Designing a minibinder against an AMP-binding enzyme

The target is an AMP-binding enzyme from Actinomycetes, and the sequence used here may represent a single domain. Its binding site is a largely nonpolar surface of helices and strands, bordered by loops that offer hydrogen bonds.

Target sequence: MSRFTTEMFANAAASPRGIATGDPHAPLFQTWGEIHAVARQIAGGLAEVGVEPGHAVGVLAGMPVDIAPLVQGVWIRGASITMLHQPTPRTDLIQWAEDTLRVVRMINADVVVVGEPFEPAVDVLRQHGIRVALISELRKGPSIAPSRWASRTWRCSS

Starting minibinder, 64 residues: NDMSEEDFEEAAEEAEEEAEENGGDPSTAQLAIILAGMFAYDSDNPEDLEKIQEIAKKFKFTIQ

Here is the predicted structure of the unmutated complex.
């Protein structure tokens, strides 16, 4: 992890600031330090599925409670993150998966991480030869320390 | 070592542009807003936090 990223995570651990997410009827507040603790487990989960420093991770997730720790987890592992274009209920999933495969190849992504509400797309992604990891399973990974070569790269793709 | 105000403003502007230009792809805009909130963790400037809070409301979460 770079000195900038290391300093940022250390300072976030001390801050009372954070993010409130989840169901509006029962919102969950987490400090950035609490998000970082979850992110270290996601990084361990990424390592277990074969993501290495310098690799690229595509993301298909719509929930802020997932995206917040995921971005930190990808950076802790030393990978880059690219947010993929989201299908809608009216999207032709075959065409969408073909377009998504083109992006995955362009960024040389090692895995696509899928979270709510896009679990229904997992099968079509795998049918197109795309490796998929579920964020719900990555959250259960072993906590790991940030990589020495941590990345802070992110991209939008459509 | 300090995250600059320029980094914060850049992230907030990027989030707003992506929300507008991408037809509101929520995960990209959400990522930009989350990054901006995370970079603003030491800011005492209420204008910075207020900007991020207003944008985040569009995506059903709150930066505090």
């Amino acid at each position: 992890m770079s000195r900038f990223t290391t300093e940022m995570f250390a300072n976030a651990a001390a801050s009372p600031r954070g993010i409130a997410t989840g169901d509006p009827h029962a919102p969950l507040f987490q400090t950035w330090g609490e998000i970082h603790a979850v992110a270290r487990q996601i990084a361990g989960g990424l390592a277990e599925v074969g993501v290495e420093p310098g690799h690229a991770v595509g993301v298909l997730a719509g929930m802020p409670v997932d995206i917040a720790p995921l971005v930190q987890g990808v950076w802790i592992r030393g990978a880059s993150i690219t947010m993929l274009h989201q299908p809608t209920p009216r999207t032709d999933l075959i065409q969408w998966a073909e377009d998504t495969l083109r992006v995955v190849r362009m960024i040389n992504a090692d895995v696509v991480v899928v979270g709510e509400p896009f679990e229904p797309a997992v099968d079509v992604l795998r049918q197109h030869g795309i490796r998929v990891a579920l964020i719900s399973e990555l959250r259960k990974g072993p906590s790991i320390a940030p990589s020495r070569w941590a990345s802070r790269t992110w991209r939008c793709s459509s | 070592n300090d995250m600059s105000e320029e980094d914060f403003e850049e992230a907030a502007e990027e989030a707003e542009e992506e929300a507008e230009e991408n037809g509101g792809d929520p995960s990209t805009a959400q990522l930009a807003i989350i990054l901006a909130g995370m970079f603003a963790y030491d800011s005492d400037n209420p204008e910075d936090l207020e900007k991020i809070q207003e944008i985040a409301k569009k995506f059903k979460f709150t930066i505090q």

The starting binder lays its second helix across target residues including M8, W32, I67, W75 and W154, while its terminal strand pairs with the target backbone at G18 and A20. Every structure and binding outcome described here is computed rather than measured.

Each step alters the best design so far, called the parent. Numbered positions always belong to the binder.

Step 1. The replacements are Q to N at position 30, F to I at position 39 and D to E at position 44. In the second helix, the glutamine hydrogen-bonds to the backbone of target G62 and touches P64 and I67, while the phenylalanine rests on target F4 and M8. The loop aspartate has no steady partner. Predicted binding is reduced, and the parent stays. The variant cannot be placed reliably, perhaps because the shorter side chains at positions 30 and 39 fit their partners less well.

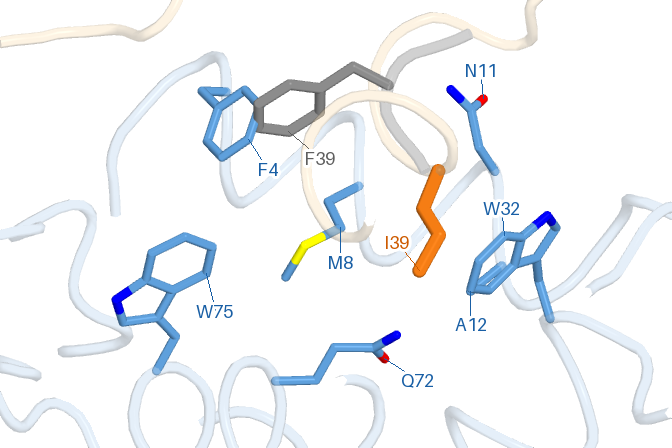
F to I at position 39 near target F4, M8 and W75, with the old side chain gray, the new one orange and target residues blue. These views use one predicted model apiece and draw its polar contacts as dashes; the text goes by what most predictions agree on, which may be fewer bonds.

Step 2. This step combines T to I at position 28 with F to W at position 59. The threonine, in the second helix, contacts target C156, and the phenylalanine, in the third, grazes target P64. The variant comes out behind in the prediction and is dropped. No dependable arrangement emerges, and the modest original contacts do not explain the loss.

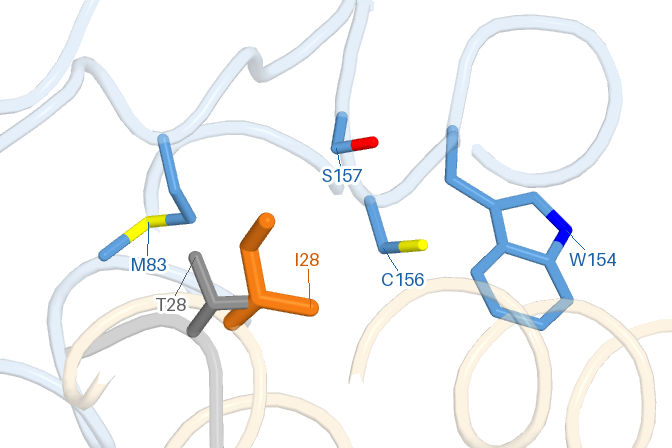
T to I at position 28, beside target M83, W154, C156 and S157.

Step 3. Near the binder's end come F to I at position 61 and T to L at position 62. The loop phenylalanine covers target I19 and P64, and the threonine pairs backbone to backbone with target A20. This design is predicted to bind more weakly and is set aside. Its contacts are uncertain, but leucine favors strands less than threonine does and may loosen the pairing.

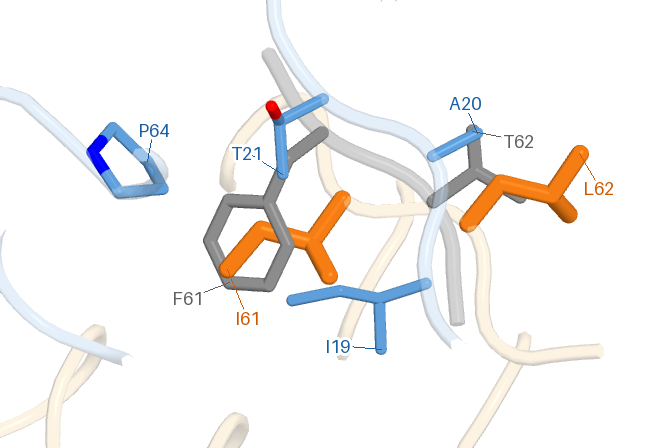
F to I at position 61 and T to L at position 62, with target I19, A20, T21 and P64.

Step 4. The changes are E to L at position 18, F to V at position 39 and F to R at position 61. The glutamate, in the first helix, brushes target C156. Binder F39 meets target F4 and M8, and binder F61 meets target I19 and P64. The set is predicted to be damaging, so the parent remains. No clear binding geometry results. Shrinking one nonpolar contact and putting a charge into another could each be costly.

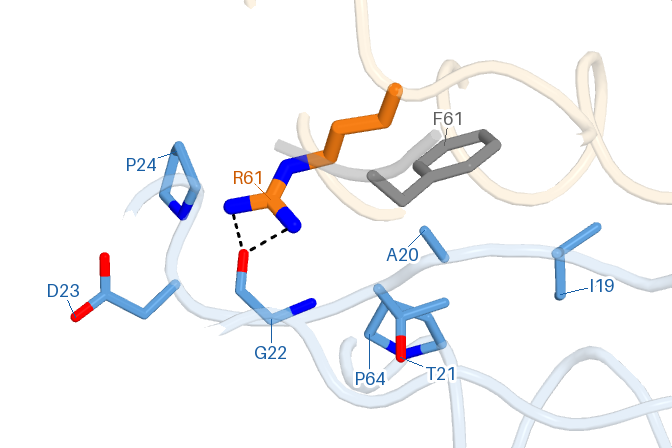
F to R at position 61, near target I19, T21 and P64.

Step 5. Here L to I at position 35 accompanies T to M at position 62. The leucine reaches from the second helix to target W75 and W154, and the threonine backbone bonds to target A20. The replacements are predicted to destabilize the complex and are discarded. New contacts cannot be assigned. Isoleucine branches nearer the backbone and may fit the tryptophans poorly, while methionine may support the strand less well.

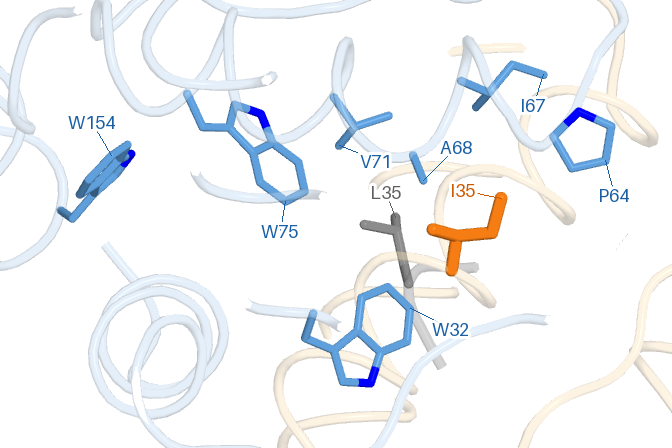
L to I at position 35, among target V71, W75 and W154.

Step 6. The second helix receives L to R at position 31 and M to V at position 38. The leucine lies against target I67, V71, M83 and W154, and the methionine against target M8, W32 and Q72. Weaker binding is predicted, and the parent is kept. The variant has no trustworthy placement. Arginine may bring a charge into nonpolar surroundings, and valine lacks methionine's reach.

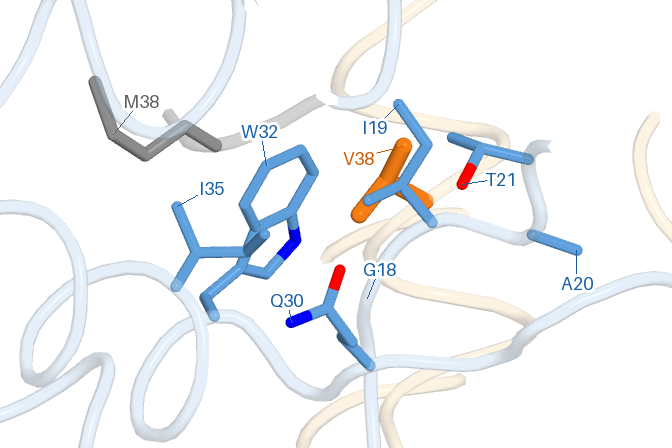
M to V at position 38, overlaid on the parent's pose, with target residues including I19 and W32.

Step 7. The replacements are A to P at position 40 and F to L at position 59. The old residues only skim target R17 and P64, respectively. In the prediction the variant comes out behind, and it is not retained. Its geometry is unresolved, but proline lacks a backbone amide hydrogen and could distort the end of the second helix.

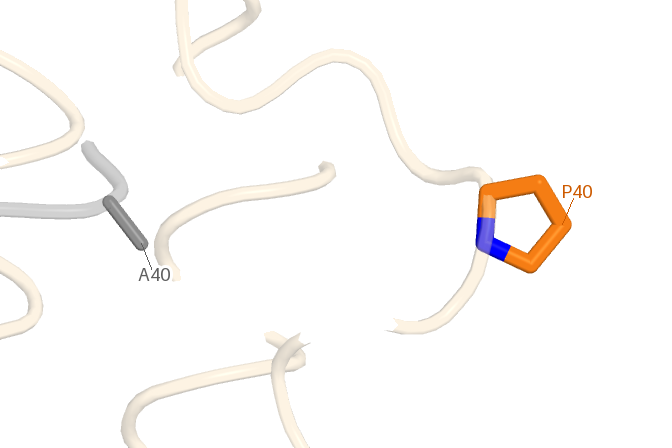
A to P at position 40, overlaid on the parent's pose, with no target residue close enough to draw.

Step 8. This step makes Q to I at position 30, L to Q at position 31 and Y to M at position 41. The glutamine bonds to the backbone of target G62 and touches P64 and I67, and the leucine contacts target I67, V71, M83 and W154. The tyrosine, ending the second helix, hydrogen-bonds to target N11, touches S15 and bonds through its backbone to R17. The variant is predicted to bind more tightly and becomes the parent. Binder I30 keeps target P64 and I67 without the hydrogen bond, binder Q31 retains only target M83, and binder M41 settles on target A12 and W32. Binder M38 loses its contact with target M8. Better nonpolar fit at positions 30 and 41 may outweigh these losses, although no replacement is isolated.

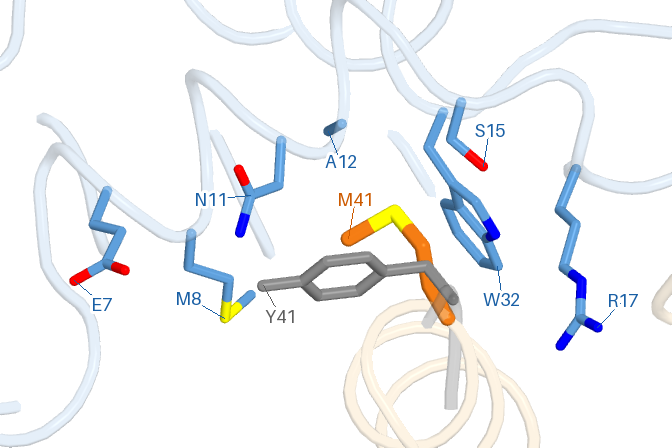
Y to M at position 41, with target N11, A12, S15, R17 and W32.

Step 9. The changes are D to Y at position 25, F to Y at position 39 and F to Y at position 61. The loop aspartate hydrogen-bonds to target H85. Binder F39 now touches target M8, and binder F61 touches target I19, T21 and P64. Predicted binding is greatly reduced, and the parent stands. The complex is poorly defined. The aspartate's bond may be missed, and the added hydroxyls may lack partners on nonpolar surfaces.

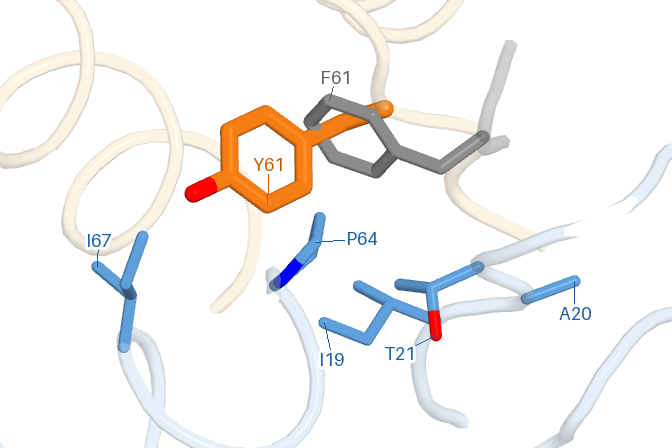
F to Y at position 61, beside target I19, T21 and P64.

Step 10. A reversal, I to Q at position 30, joins L to I at position 35. The parent's isoleucine rests on target P64 and I67, and its leucine on target V71 and W75. The pair is predicted to be strongly damaging and is rejected. No reliable contacts emerge. As in step 5, isoleucine may be the wrong shape for position 35, but restoring a polar residue at position 30 could also contribute.

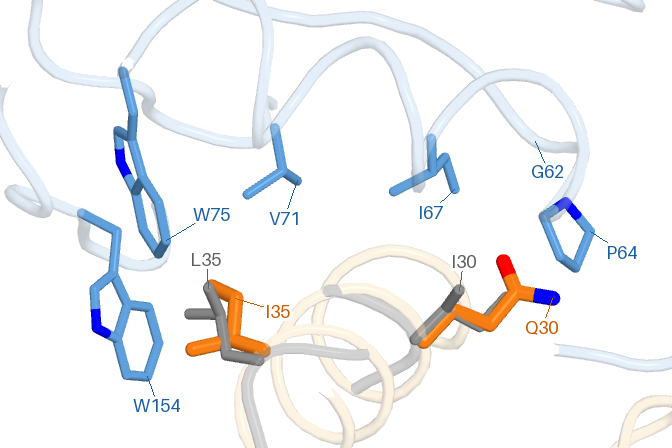
L to I at position 35 and I to Q at position 30, with target P64, I67, V71 and W75.

Step 11. The replacements are A to Y at position 40, I to M at position 63 and Q to T at position 64. The alanine grazes target R17. In the strand, the isoleucine contacts target I19, while the glutamine pairs with the backbone of target G18 and leans on F29. The variant comes out far behind in the prediction and is dropped. Its placement is uncertain. Tyrosine may crowd the helix end, or flexible methionine may weaken the strand.

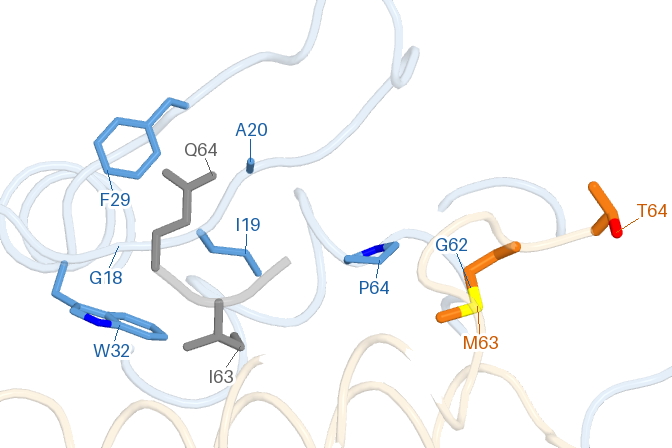
Q to T at position 64 and I to M at position 63, overlaid on the parent's pose, with target G18, I19 and F29.

Step 12. The second helix takes P to I at position 26 and G to D at position 37. The proline contacts target Q86, and the glycine lies just within reach of target W32. Much weaker binding is predicted, leaving the parent in place. With no dependable structure, the cause is conjectural: aspartate may force bulk and charge against the tryptophan, and proline may help start the helix.

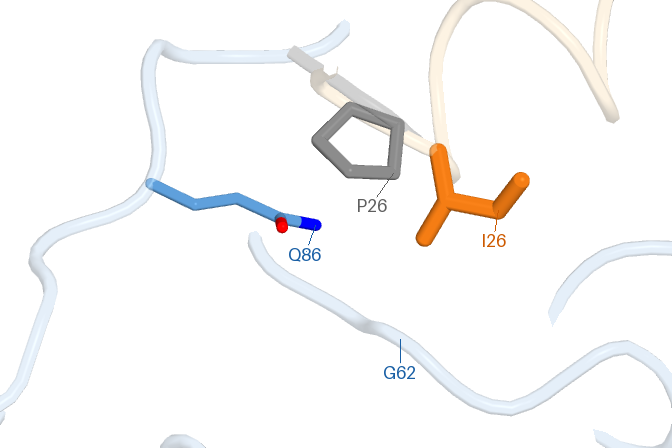
P to I at position 26, near target G62 and Q86.

Step 13. This step pairs S to M at position 4 with F to M at position 61. The serine, in the first helix, has no steady target contact, whereas the phenylalanine touches target I19, T21 and P64. Predicted binding is improved, and both replacements pass into the parent. Binder M4 reaches target M8, while binder M61 keeps only target P64. The added nonpolar contact plausibly supplies the gain, though the effects are not separated.

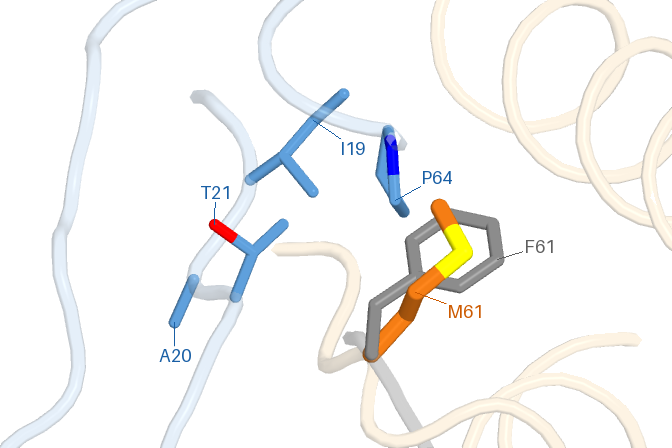
F to M at position 61, with target I19, A20, T21 and P64.

Step 14. The changes are D to E at position 7 and T to Y at position 28. The aspartate, in the first helix, forms a salt bridge with target R152, and the threonine touches target C156. Together they are predicted to stabilize the complex greatly, and the variant becomes the parent. Binder E7 keeps the salt bridge and also reaches target F4. Binder Y28 lies against target M83, L84, C156 and S157, hydrogen-bonding to the H85 and S157 backbones and the S157 side chain. Elsewhere, binder F39 regains target F4, and binder S27 loses its bond to target Q86. Tyrosine probably suits this edge of the site because its ring covers nonpolar surface while its hydroxyl finds polar partners, but the longer glutamate may share the credit.

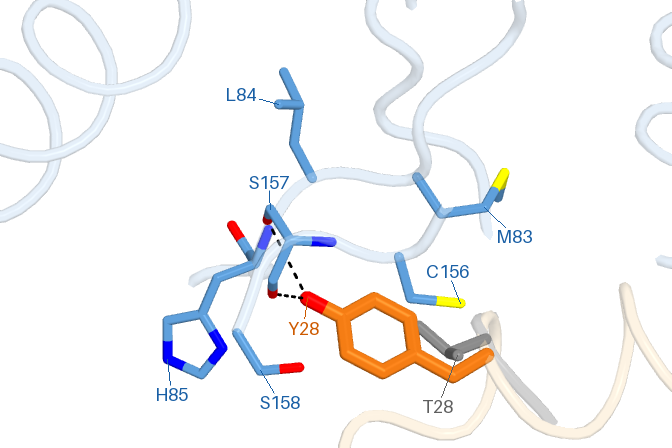
T to Y at position 28, among target M83, L84, H85, C156 and S157.

Step 15. Here A to I at position 29 comes with I to V at position 63. The alanine, in the second helix, makes no lasting target contact, and the isoleucine touches target I19. The design is predicted to bind far more weakly and is discarded. It finds no clear placement. Added bulk at position 29 might disturb the binder's own fold, or valine might fill too little space beside the strand.

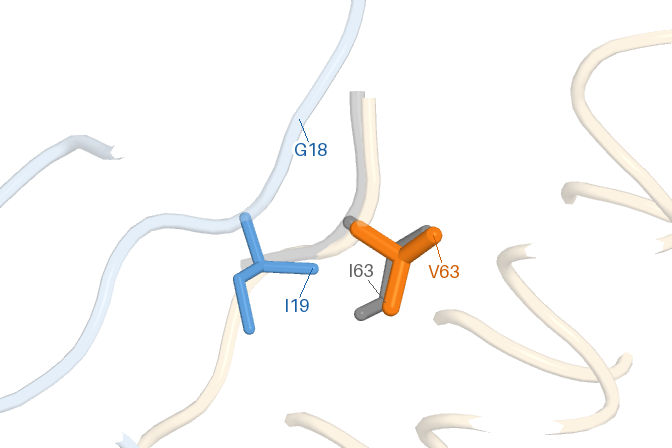
I to V at position 63, beside target G18 and I19.

Step 16. The replacements are P to N at position 26 and I to T at position 63. The proline now only brushes target Q86, while the isoleucine still meets target I19. Predicted binding is sharply reduced, so the parent is retained. The new contacts are unknown. Threonine preserves branching but is smaller and more polar, and removing proline may unsettle the start of the helix, as suggested for step 12.

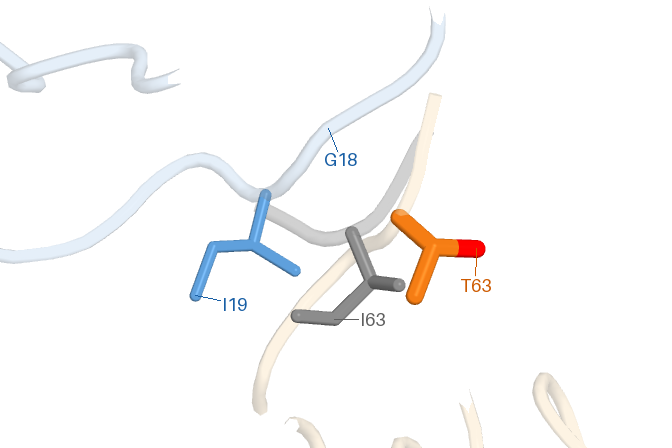
I to T at position 63, beside target G18 and I19.

Step 17. This step makes M to I at position 61 and Q to K at position 64. The methionine touches target P64, and the glutamine pairs with the backbone of target G18 and rests on F29. Predicted binding is essentially unchanged, and the parent stays. Binder I61 contacts target I19 and P64, and binder K64 preserves the glutamine's interactions, as suits a bond made through the backbone. Binder K60 gains target P24, while binder I63 loses target I19, so that contact alone is unlikely to explain the earlier results at position 63. Tolerance of isoleucine at position 61 also casts suspicion on position 62 in step 3, although the parent differs.

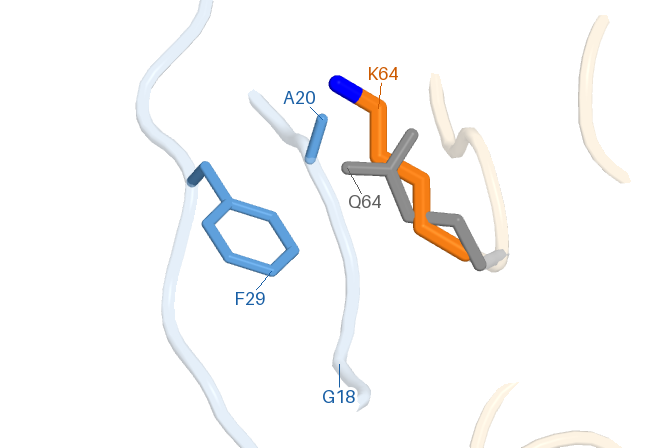
Q to K at position 64, with target G18, A20 and F29.

The best design overall is the product of step 14, which is predicted to bind far more tightly than the start and has a well-defined modelled interface. From steps 8, 13 and 14 it carries binder residues M4, E7, Y28, I30, Q31, M41 and M61.

Final sequence: NDMMEEEFEEAAEEAEEEAEENGGDPSYAIQAIILAGMFAMDSDNPEDLEKIQEIAKKFKMTIQ

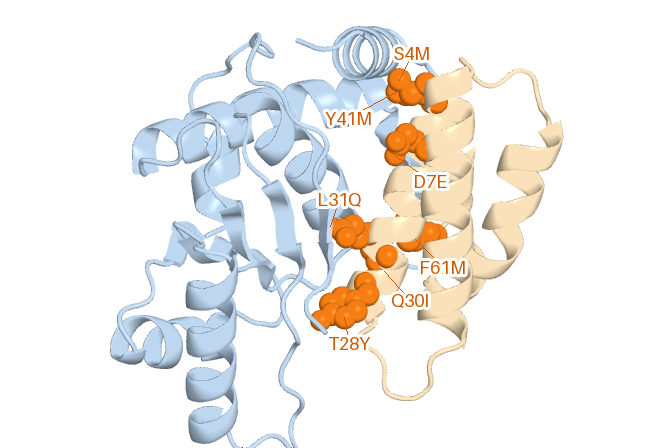
The whole final complex, with the target pale blue, the binder pale orange and side chains that differ from the start as orange spheres.

The predictions favor a binder whose second helix presents a mostly nonpolar face. Isoleucines at positions 30 and 34 cover the region around target I67, leucine at 35 meets target W75 and W154, methionines at 38 and 41 contact target W32, and phenylalanine at 39 joins target F4, M8 and W75. Position 31 can accept a neutral polar glutamine. Around this core, the favored design has tyrosine at 28 for both packing and hydrogen bonds, aspartate at 25 beside target H85, methionine at 4 on target F4 and M8, and glutamate at 7 opposite target R152. Its terminal strand pairs with the target backbone, retaining threonine at 62 and isoleucine at 63. Position 61 accepts nonpolar side chains without needing a ring, and position 64 tolerates lysine.

The predictions disfavor combinations that put beta-branched residues at positions 35, 38 or 39, charges at 31, 37 or 61, tyrosine at 39 or 61, or proline or tyrosine at 40. The same holds for those that replace binder P26, F59, T62 or I63. Because every step changes several residues, these cautions apply most firmly to the combinations tried.